Q: One feature stands out on this target, the carboxymuconolactone decarboxylase-like domain-containing protein from a Frankia species: a tryptophan in a helix, with other greasy residues close by in the chain. The binder is a 90-residue minibinder. Here are the two starting chains.

Target: MTLQSLRPRGLPGPTGGILTLVSDQQFACAFCVDLHSRDALAAGESSRRLFSVAAWHESPFFTERERAALALTDAVTRLGPDGVPDDVWNTVTKVWTEQEAANLIVAIATINVWNRFAVTTRTPPPTTV

Starting binder: DDDEFKKKKRFRKLILGTYLALLDDIEADIKAEGGSKKQKKAVKKAKKATRKAIKAVDDADDDDDLDDVDAAINDVAAAVEELVYLIFNQ

Predicted starting complex, target first:
Amino acid sequence: MTLQSLRPRGLPGPTGGILTLVSDQQFACAFCVDLHSRDALAAGESSRRLFSVAAWHESPFFTERERAALALTDAVTRLGPDGVPDDVWNTVTKVWTEQEAANLIVAIATINVWNRFAVTTRTPPPTTV
Amino acid sequence: DDDEFKKKKRFRKLILGTYLALLDDIEADIKAEGGSKKQKKAVKKAKKATRKAIKAVDDADDDDDLDDVDAAINDVAAAVEELVYLIFNQ
């Protein structure tokens, strides 16, 4: 484990892993995608779920709670002039507690920062897979 | 109105508390991996800024006081940017 890894705090099951990956993919961070995909697989995550994260909206592999988290991740990562749409936020508060929603926001904001620095420093994934 | 302010205040505190816990985890990782003096100093600075922001939330009595909280959060952001820069650049 390296300091460049991020471990979302206070999120149940695989939620931290999949929201991290959707952020990684939106930033096109090769190092991040490689690292976090390997971590998720080592933790027992399904490869089909991981391959589907980029298209989570059309995929049946994610629970209602996971879908709310992924939608929030997309909205926070790609902030437009309207910020986070009310329907996205209301969906989160419907299926996540207030503390859990705070945990989601912190996790998303933190991985966005990690993504920006990783892509700027041009850190490549290791080639000896 | 008054309920809306209390919700804003409570949620800011939940976010900052979660962030402080994350910074504790990052500090532990820095120590375990033999991180640099600069990295150790930067994480302590980020934790201090976060605790100051939590105090600002606790002290806030109205929406105008939340501007002081948001200023303190900007200080947290600056400290975290320095920390993450040091993580990715030595």

That tryptophan is W114, with V113 beside it and F117 a helical turn further on. How much of what follows is measured?

A: None of it. Poses and outcomes alike come from a structure prediction model, and real binding may turn out differently. The starting binder is the first parent, and the model can't place it reliably on the target, so its residues have no contacts worth quoting.

Q: The first round makes three replacements: I15V and L22M in the binder's first helix, and Y85S in its third. None of the old residues has a known partner. Do they damage binding?

A: They don't; predicted binding is stable, and the parent stays. The variant has no dependable placement either, so the contacts can't say whether the three are harmless or cancel out.

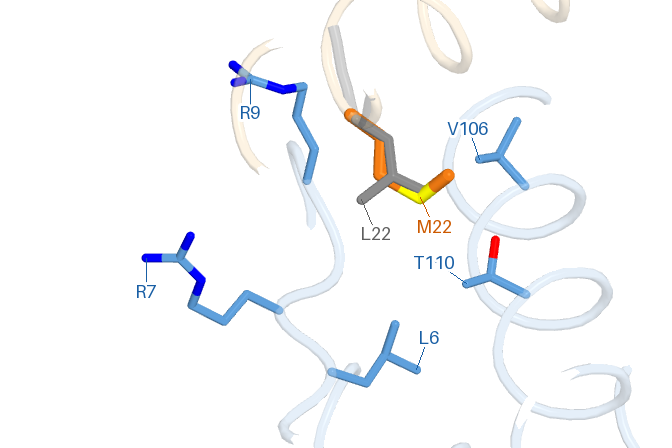
L22M, with the old side chain gray, the new one orange and target residues L6, R7, R9, V106 and T110 blue. Here and below, any dashes link polar atoms that lie close in one sampled model; the text counts only contacts that most of the models share.

Q: Next come F11R, T18I and Y19I, all in the first helix, again with no known contacts beforehand. Is this variant an improvement over the parent?

A: No, it's a predicted step backward, and the parent stays. The new pose is also unreliable. F11R swaps an aromatic ring for a positive charge, which may hurt, but the three changes can't be separated.

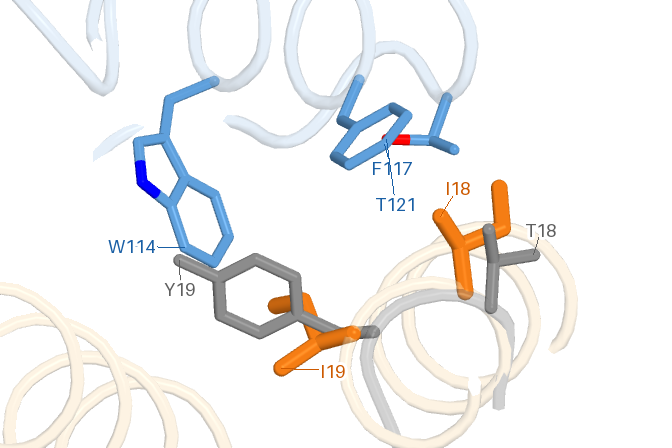
T18I and Y19I near target residues W114, F117 and T121, with the old binder laid onto the new pose.

Q: Now a single replacement, Y85W, in the third helix. The tyrosine's partners are unknown. Is the complex more or less stable with it?

A: About equally stable, by prediction, so the parent is unchanged. W85 does now rest against the target's F117, a natural match of two aromatic residues, but that contact alone brings no predicted gain.

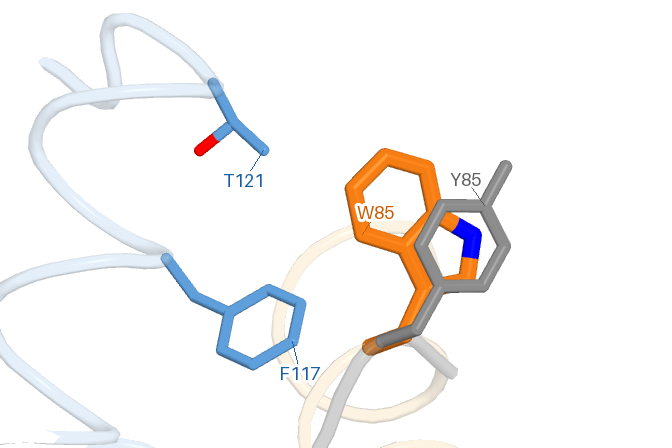
Y85W beside target residues F117 and T121.

Q: The next round combines F11M, A21P and E33Y, all in the first helix and all at positions without known contacts. Does that damage binding?

A: It does; predicted binding suffers, and the parent stays. No trustworthy contacts appear. A21P is a likely suspect, since proline tends to break a helix, though the round doesn't isolate it.

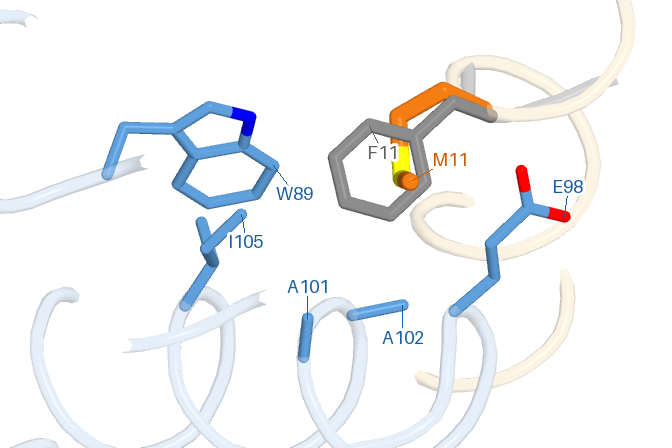
F11M near target residues W89, E98, A101, A102 and I105.

Q: F11L, I15V and T18E go in together, once more in the first helix and with no earlier contacts to cite. An improvement over the parent?

A: No, the prediction is a step backward, and the parent holds. The pose remains uncertain. T18E puts a negative charge where a small, neutral side chain was, a possible cost, but either partner could share the blame.

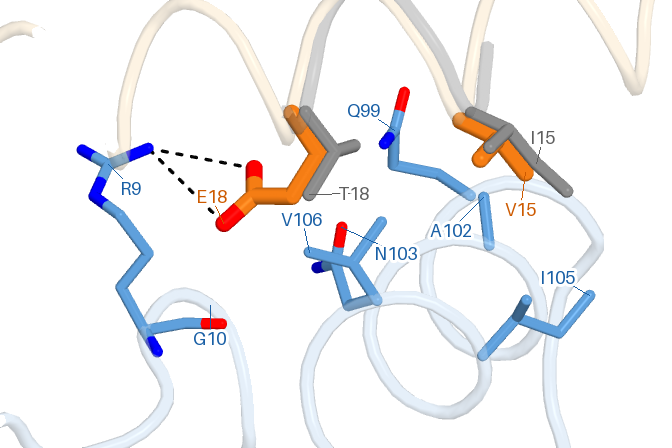
T18E and I15V near target residues R9, G10, Q99, A102, N103, I105 and V106.

Q: L14K stands alone: a greasy first-helix residue, its partners unknown, becomes a positively charged one. Is the complex more or less stable?

A: About equally stable in the model's estimate, and the parent stays. Such a large change in character might be expected to matter, but without a reliable pose the contacts can't show why it doesn't.

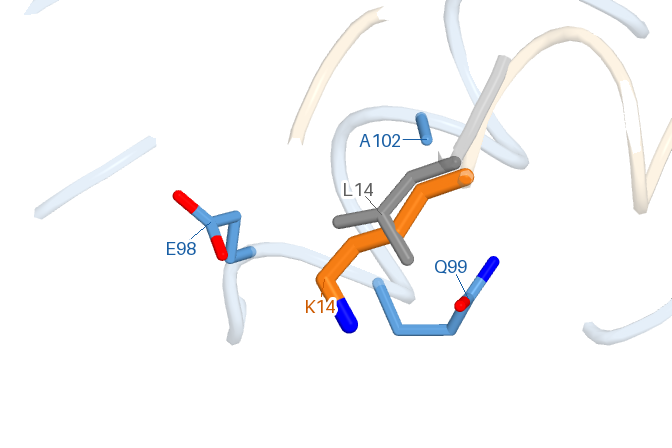
L14K near target residues E98, Q99 and A102.

Q: R10H and F11E change neighbors in the first helix, while Q39V changes the second. No contacts are known for the old residues. Do these damage binding?

A: They do; binding is predicted to weaken, and the parent is kept. The variant has no firm placement. F11E trades a greasy ring for a negative charge, a plausible loss, though not one this trio can prove.

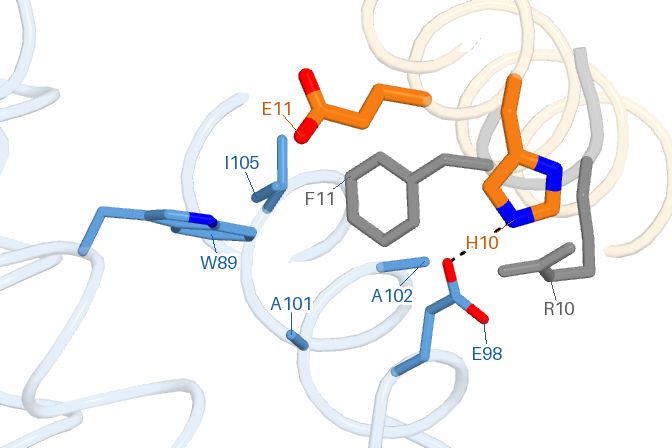
F11E and R10H near target residues W89, E98, A101, A102 and I105.

Q: I30V is a gentle, single replacement late in the first helix, trimming one carbon from a residue with no established partner. Is it an improvement?

A: No, it's predicted to be on par, and the parent stays. The pose is still unclear, but the two side chains are so alike in size and greasiness that a level result is unsurprising.

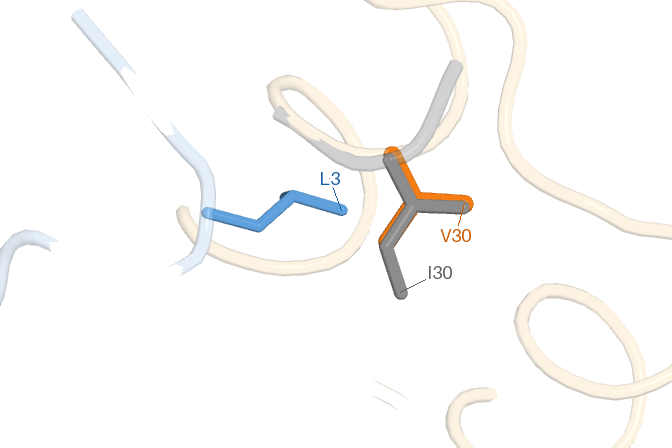
I30V near target residue L3.

Q: F11G, D25E and E33N all fall in the first helix, at positions whose contacts are still unknown. Is the complex more or less stable?

A: Less stable, by prediction, so the parent remains. No reliable contacts emerge. F11G removes a whole side chain and probably loosens the helix, but D25E and E33N changed at the same time.

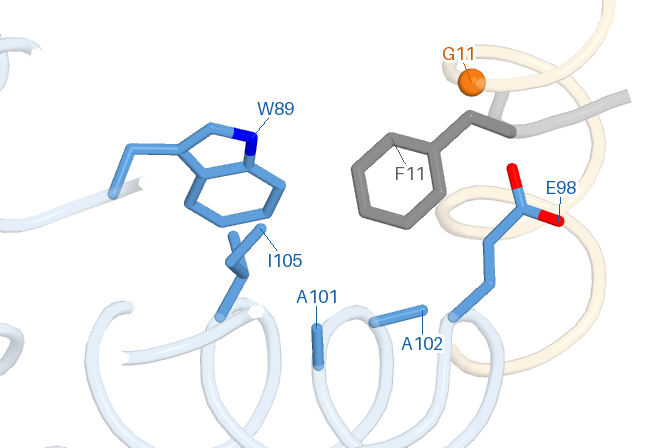
F11G near target residues W89, E98, A101, A102 and I105.

Q: This round joins Q39M in the second helix to V84I and Y85W in the third. The old residues still have no readable contacts. Does it damage binding?

A: It doesn't; predicted binding improves, and this variant becomes the parent. The binder now has a confident pose. I84 lies against V113, W114 and F117, and W85 against F117 and T121, while M39 keeps no lasting contact. Larger greasy side chains probably suit this greasy patch, though the round credits no single change.

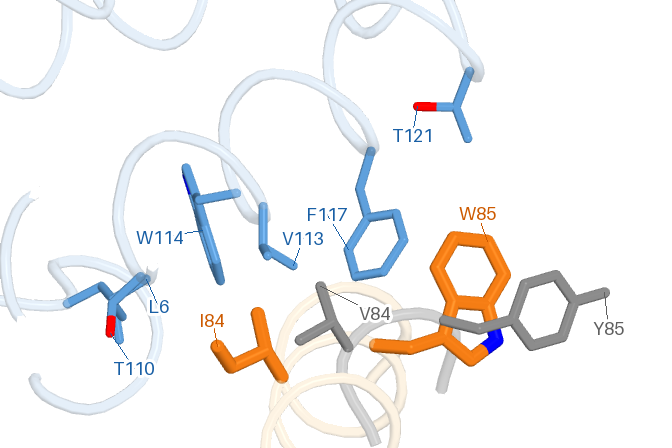
V84I and Y85W near target residues L6, T110, V113, W114, F117 and T121.

Q: With a pose to read, F11 in the first helix is seen touching the target's W89, A101, A102 and I105. F11L goes in alone. Is it an improvement over the parent?

A: Yes, a predicted improvement, and the new parent. Yet L11 keeps only W89, and elsewhere I15 loses V106 and E33 loses a hydrogen bond to T2. The contacts therefore don't explain the gain; a less bulky side chain may simply fit better.

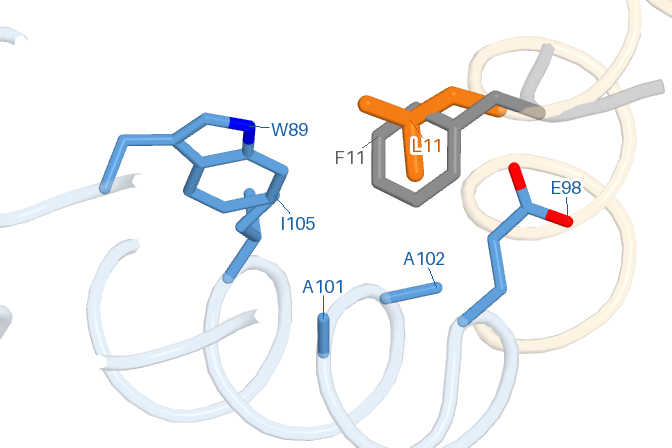
F11L near target residues W89, E98, A101, A102 and I105.

Q: Next are E33N in the first helix, and N74A and E81L in the third. E33 only grazes the target's M1, N74 holds nothing steadily, and E81 lies against V113. Is the complex more or less stable?

A: Much less stable, the model predicts, and the parent stays. The confident pose is gone, so no new contacts can be read. Two of the three replacements remove a negative charge, which may matter, but this round can't tell them apart.

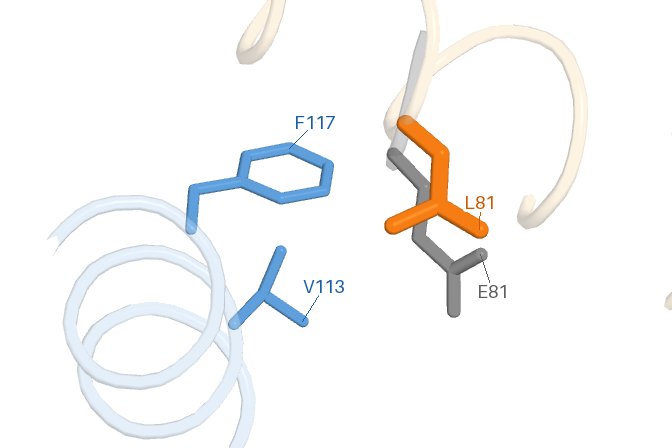
E81L near target residues V113 and F117.

Q: T18G, D29E and I84M come next. T18 hydrogen-bonds to the target's Q99 and N103 and also touches V106; D29 has no lasting contact; I84, in the third helix, covers T110, V113, W114 and F117. Is binding damaged?

A: It is; predicted binding suffers badly, and the parent is retained. The variant loses its reliable placement. Glycine has no side chain to make T18's hydrogen bonds, a likely part of the loss, though the other two changes may contribute.

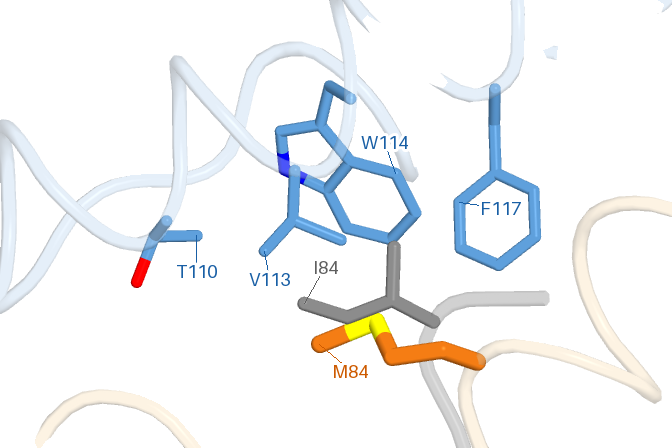
I84M near target residues T110, V113, W114 and F117.

Q: L11F restores the phenylalanine, alongside A21I and E33Q, all in the first helix. L11 touches W89, A21 touches R9, and E33 brushes M1. Is this an improvement?

A: No, it's a large predicted step backward, and the parent stays. The pose can no longer be trusted. The extra bulk of F11 and I21 may crowd the interface, but the round doesn't separate them from E33Q.

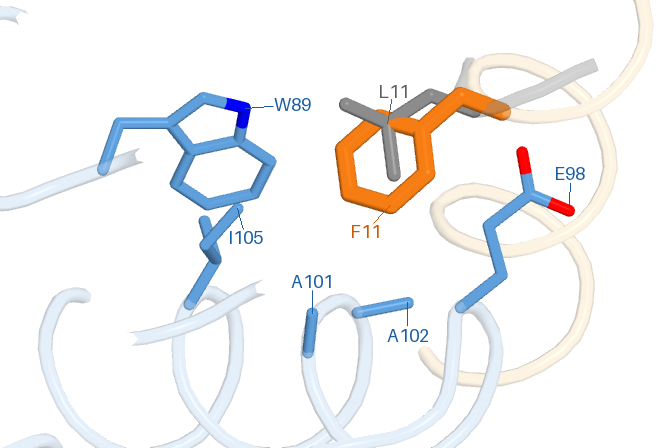
L11F near target residues W89, E98, A101, A102 and I105.

Q: D3A and I26T are in the first helix, A77E in the third. D3 and A77 hold no steady contact, and I26 has only a light touch on the target's L6. More or less stable?

A: More stable, by prediction, and this is the new parent. T26's side chain now hydrogen-bonds to the backbone of S5, something isoleucine can't do. L22 also gains L6, while F88 gives up F31. A3 and E77 still touch nothing steadily. T26 is the likeliest contributor, not a proven one.

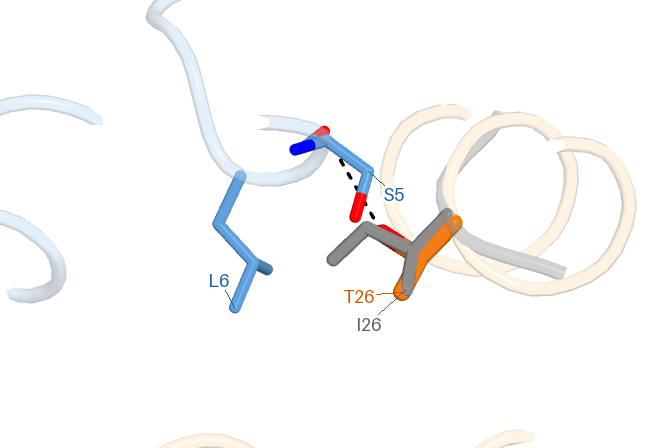
I26T near target residues S5 and L6.

Q: L14K returns, now with I15L and D25N, all in the first helix. L14 lies along E98 and Q99, I15 sits against A102 and I105, and D25 forms a salt bridge with the target's R9. Does this damage binding?

A: It does; the predicted loss is large, and the parent stays. No dependable pose survives. D25N gives up the charge that pairs with R9, a probable cost, but the three effects can't be divided.

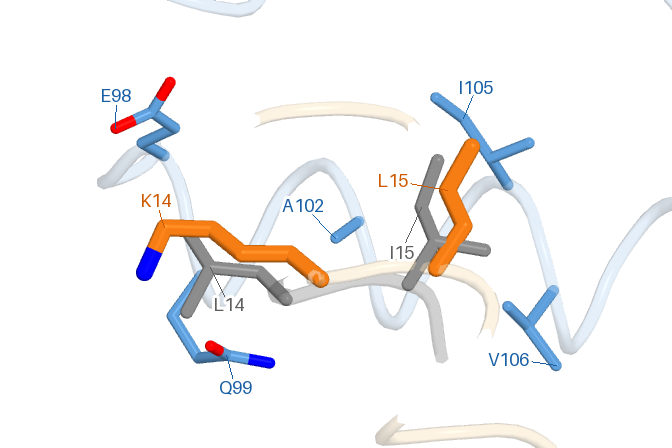
I15L and L14K near target residues E98, Q99, A102, I105 and V106.

Q: I15S and L22I change the first helix and I87L the third. I15 still meets A102 and I105, L22 touches L6 and R9, and I87 touches L3 and W114. Is this an improvement?

A: No, it's far worse by prediction, and the parent is kept. The placement becomes unreliable. I15S puts a small polar group where a greasy one met greasy neighbors, which probably hurts, though its companions may too.

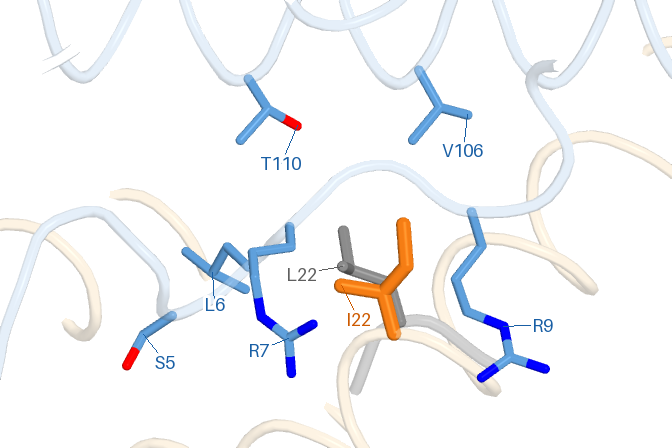
L22I near target residues S5, L6, R7, R9, V106 and T110.

Q: D29A is in the first helix, A56K and D59K in the second. D29 rests against the target's S5; the other two touch nothing steadily. Is the complex more or less stable?

A: More stable, the model expects, and this becomes the parent. A29 now sits against L3, a better match for a small nonpolar residue than for a charged one. T18 gains P8, L22 gains R7 and P8, and A21 loses R9. The new lysines make no lasting contact, so any help from them goes unexplained.

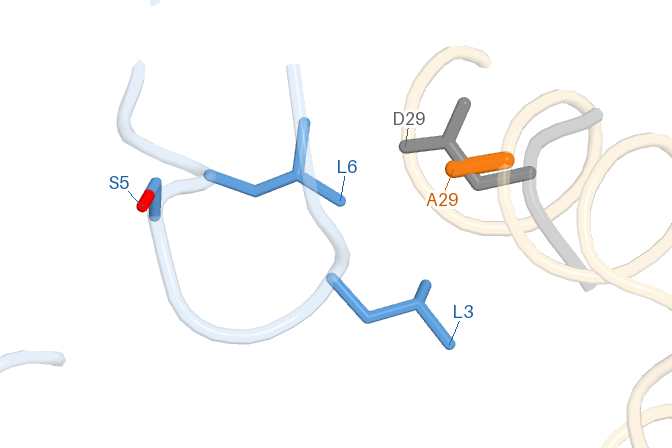
D29A near target residues L3, S5 and L6.

Q: E81I is a lone replacement in the third helix. E81 lies against V113 and F117, so a greasy side chain looks tempting. Does it damage binding?

A: It does; predicted binding falls sharply, and the parent stands. The confident pose disappears. The contacts don't explain this, though the lost negative charge may matter.

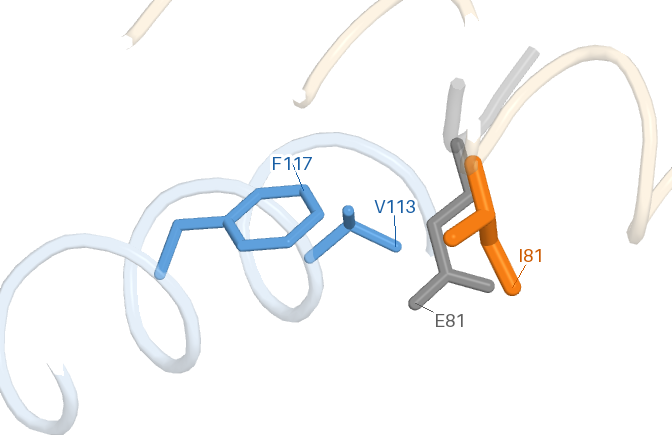
E81I near target residues V113 and F117.

Q: Which design finishes as the best?

A: The one carrying D29A, A56K and D59K on top of the earlier accepted changes. It is predicted to be far better than the starting binder, with a confident interface.

Final binder: DDAEFKKKKRLRKLILGTYLALLDDTEAAIKAEGGSKKMKKAVKKAKKATRKAIKKVDKADDDDDLDDVDAAINDVEAAVEELIWLIFNQ

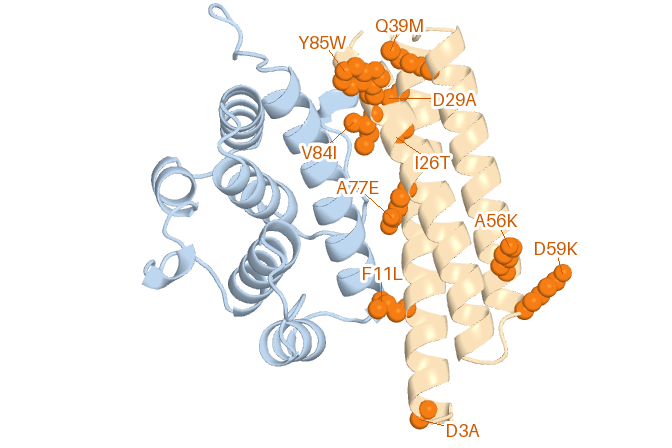
The whole final complex, with the target pale blue, the binder pale orange and the side chains that differ from the start as orange spheres.

Q: So what does this target want from a binder?

A: The predictions favor two binder helices, the first and third, with greasy side chains at their core. In the third, I84 and W85 cover V113, W114, F117 and T121, helped by I87 and F88. Isoleucine and tryptophan there arrived together with Q39M, and Y85W alone was level, so the credit is shared.

In the first helix, position 11 favors leucine against W89: it beat phenylalanine in a direct swap. L14, I15 and L22 supply more greasy contact. Replacing I15 never helped, but it never changed alone; L14K was level alone early on and lost heavily in company later.

Polar residues matter at particular spots. T18 suits Q99 and N103, D25 pairs with R9, and R10 pairs with E98. Every round that altered them lost, always with other changes present. Near the target's first residues, T26 and A29 look favorable, with the same doubt.

The clearest thing to avoid is a greasy replacement for E81: E81I failed badly on its own, even beside V113 and F117. Proline within the first helix, or glycine at positions 11 or 18, also looks risky, though none was tested alone.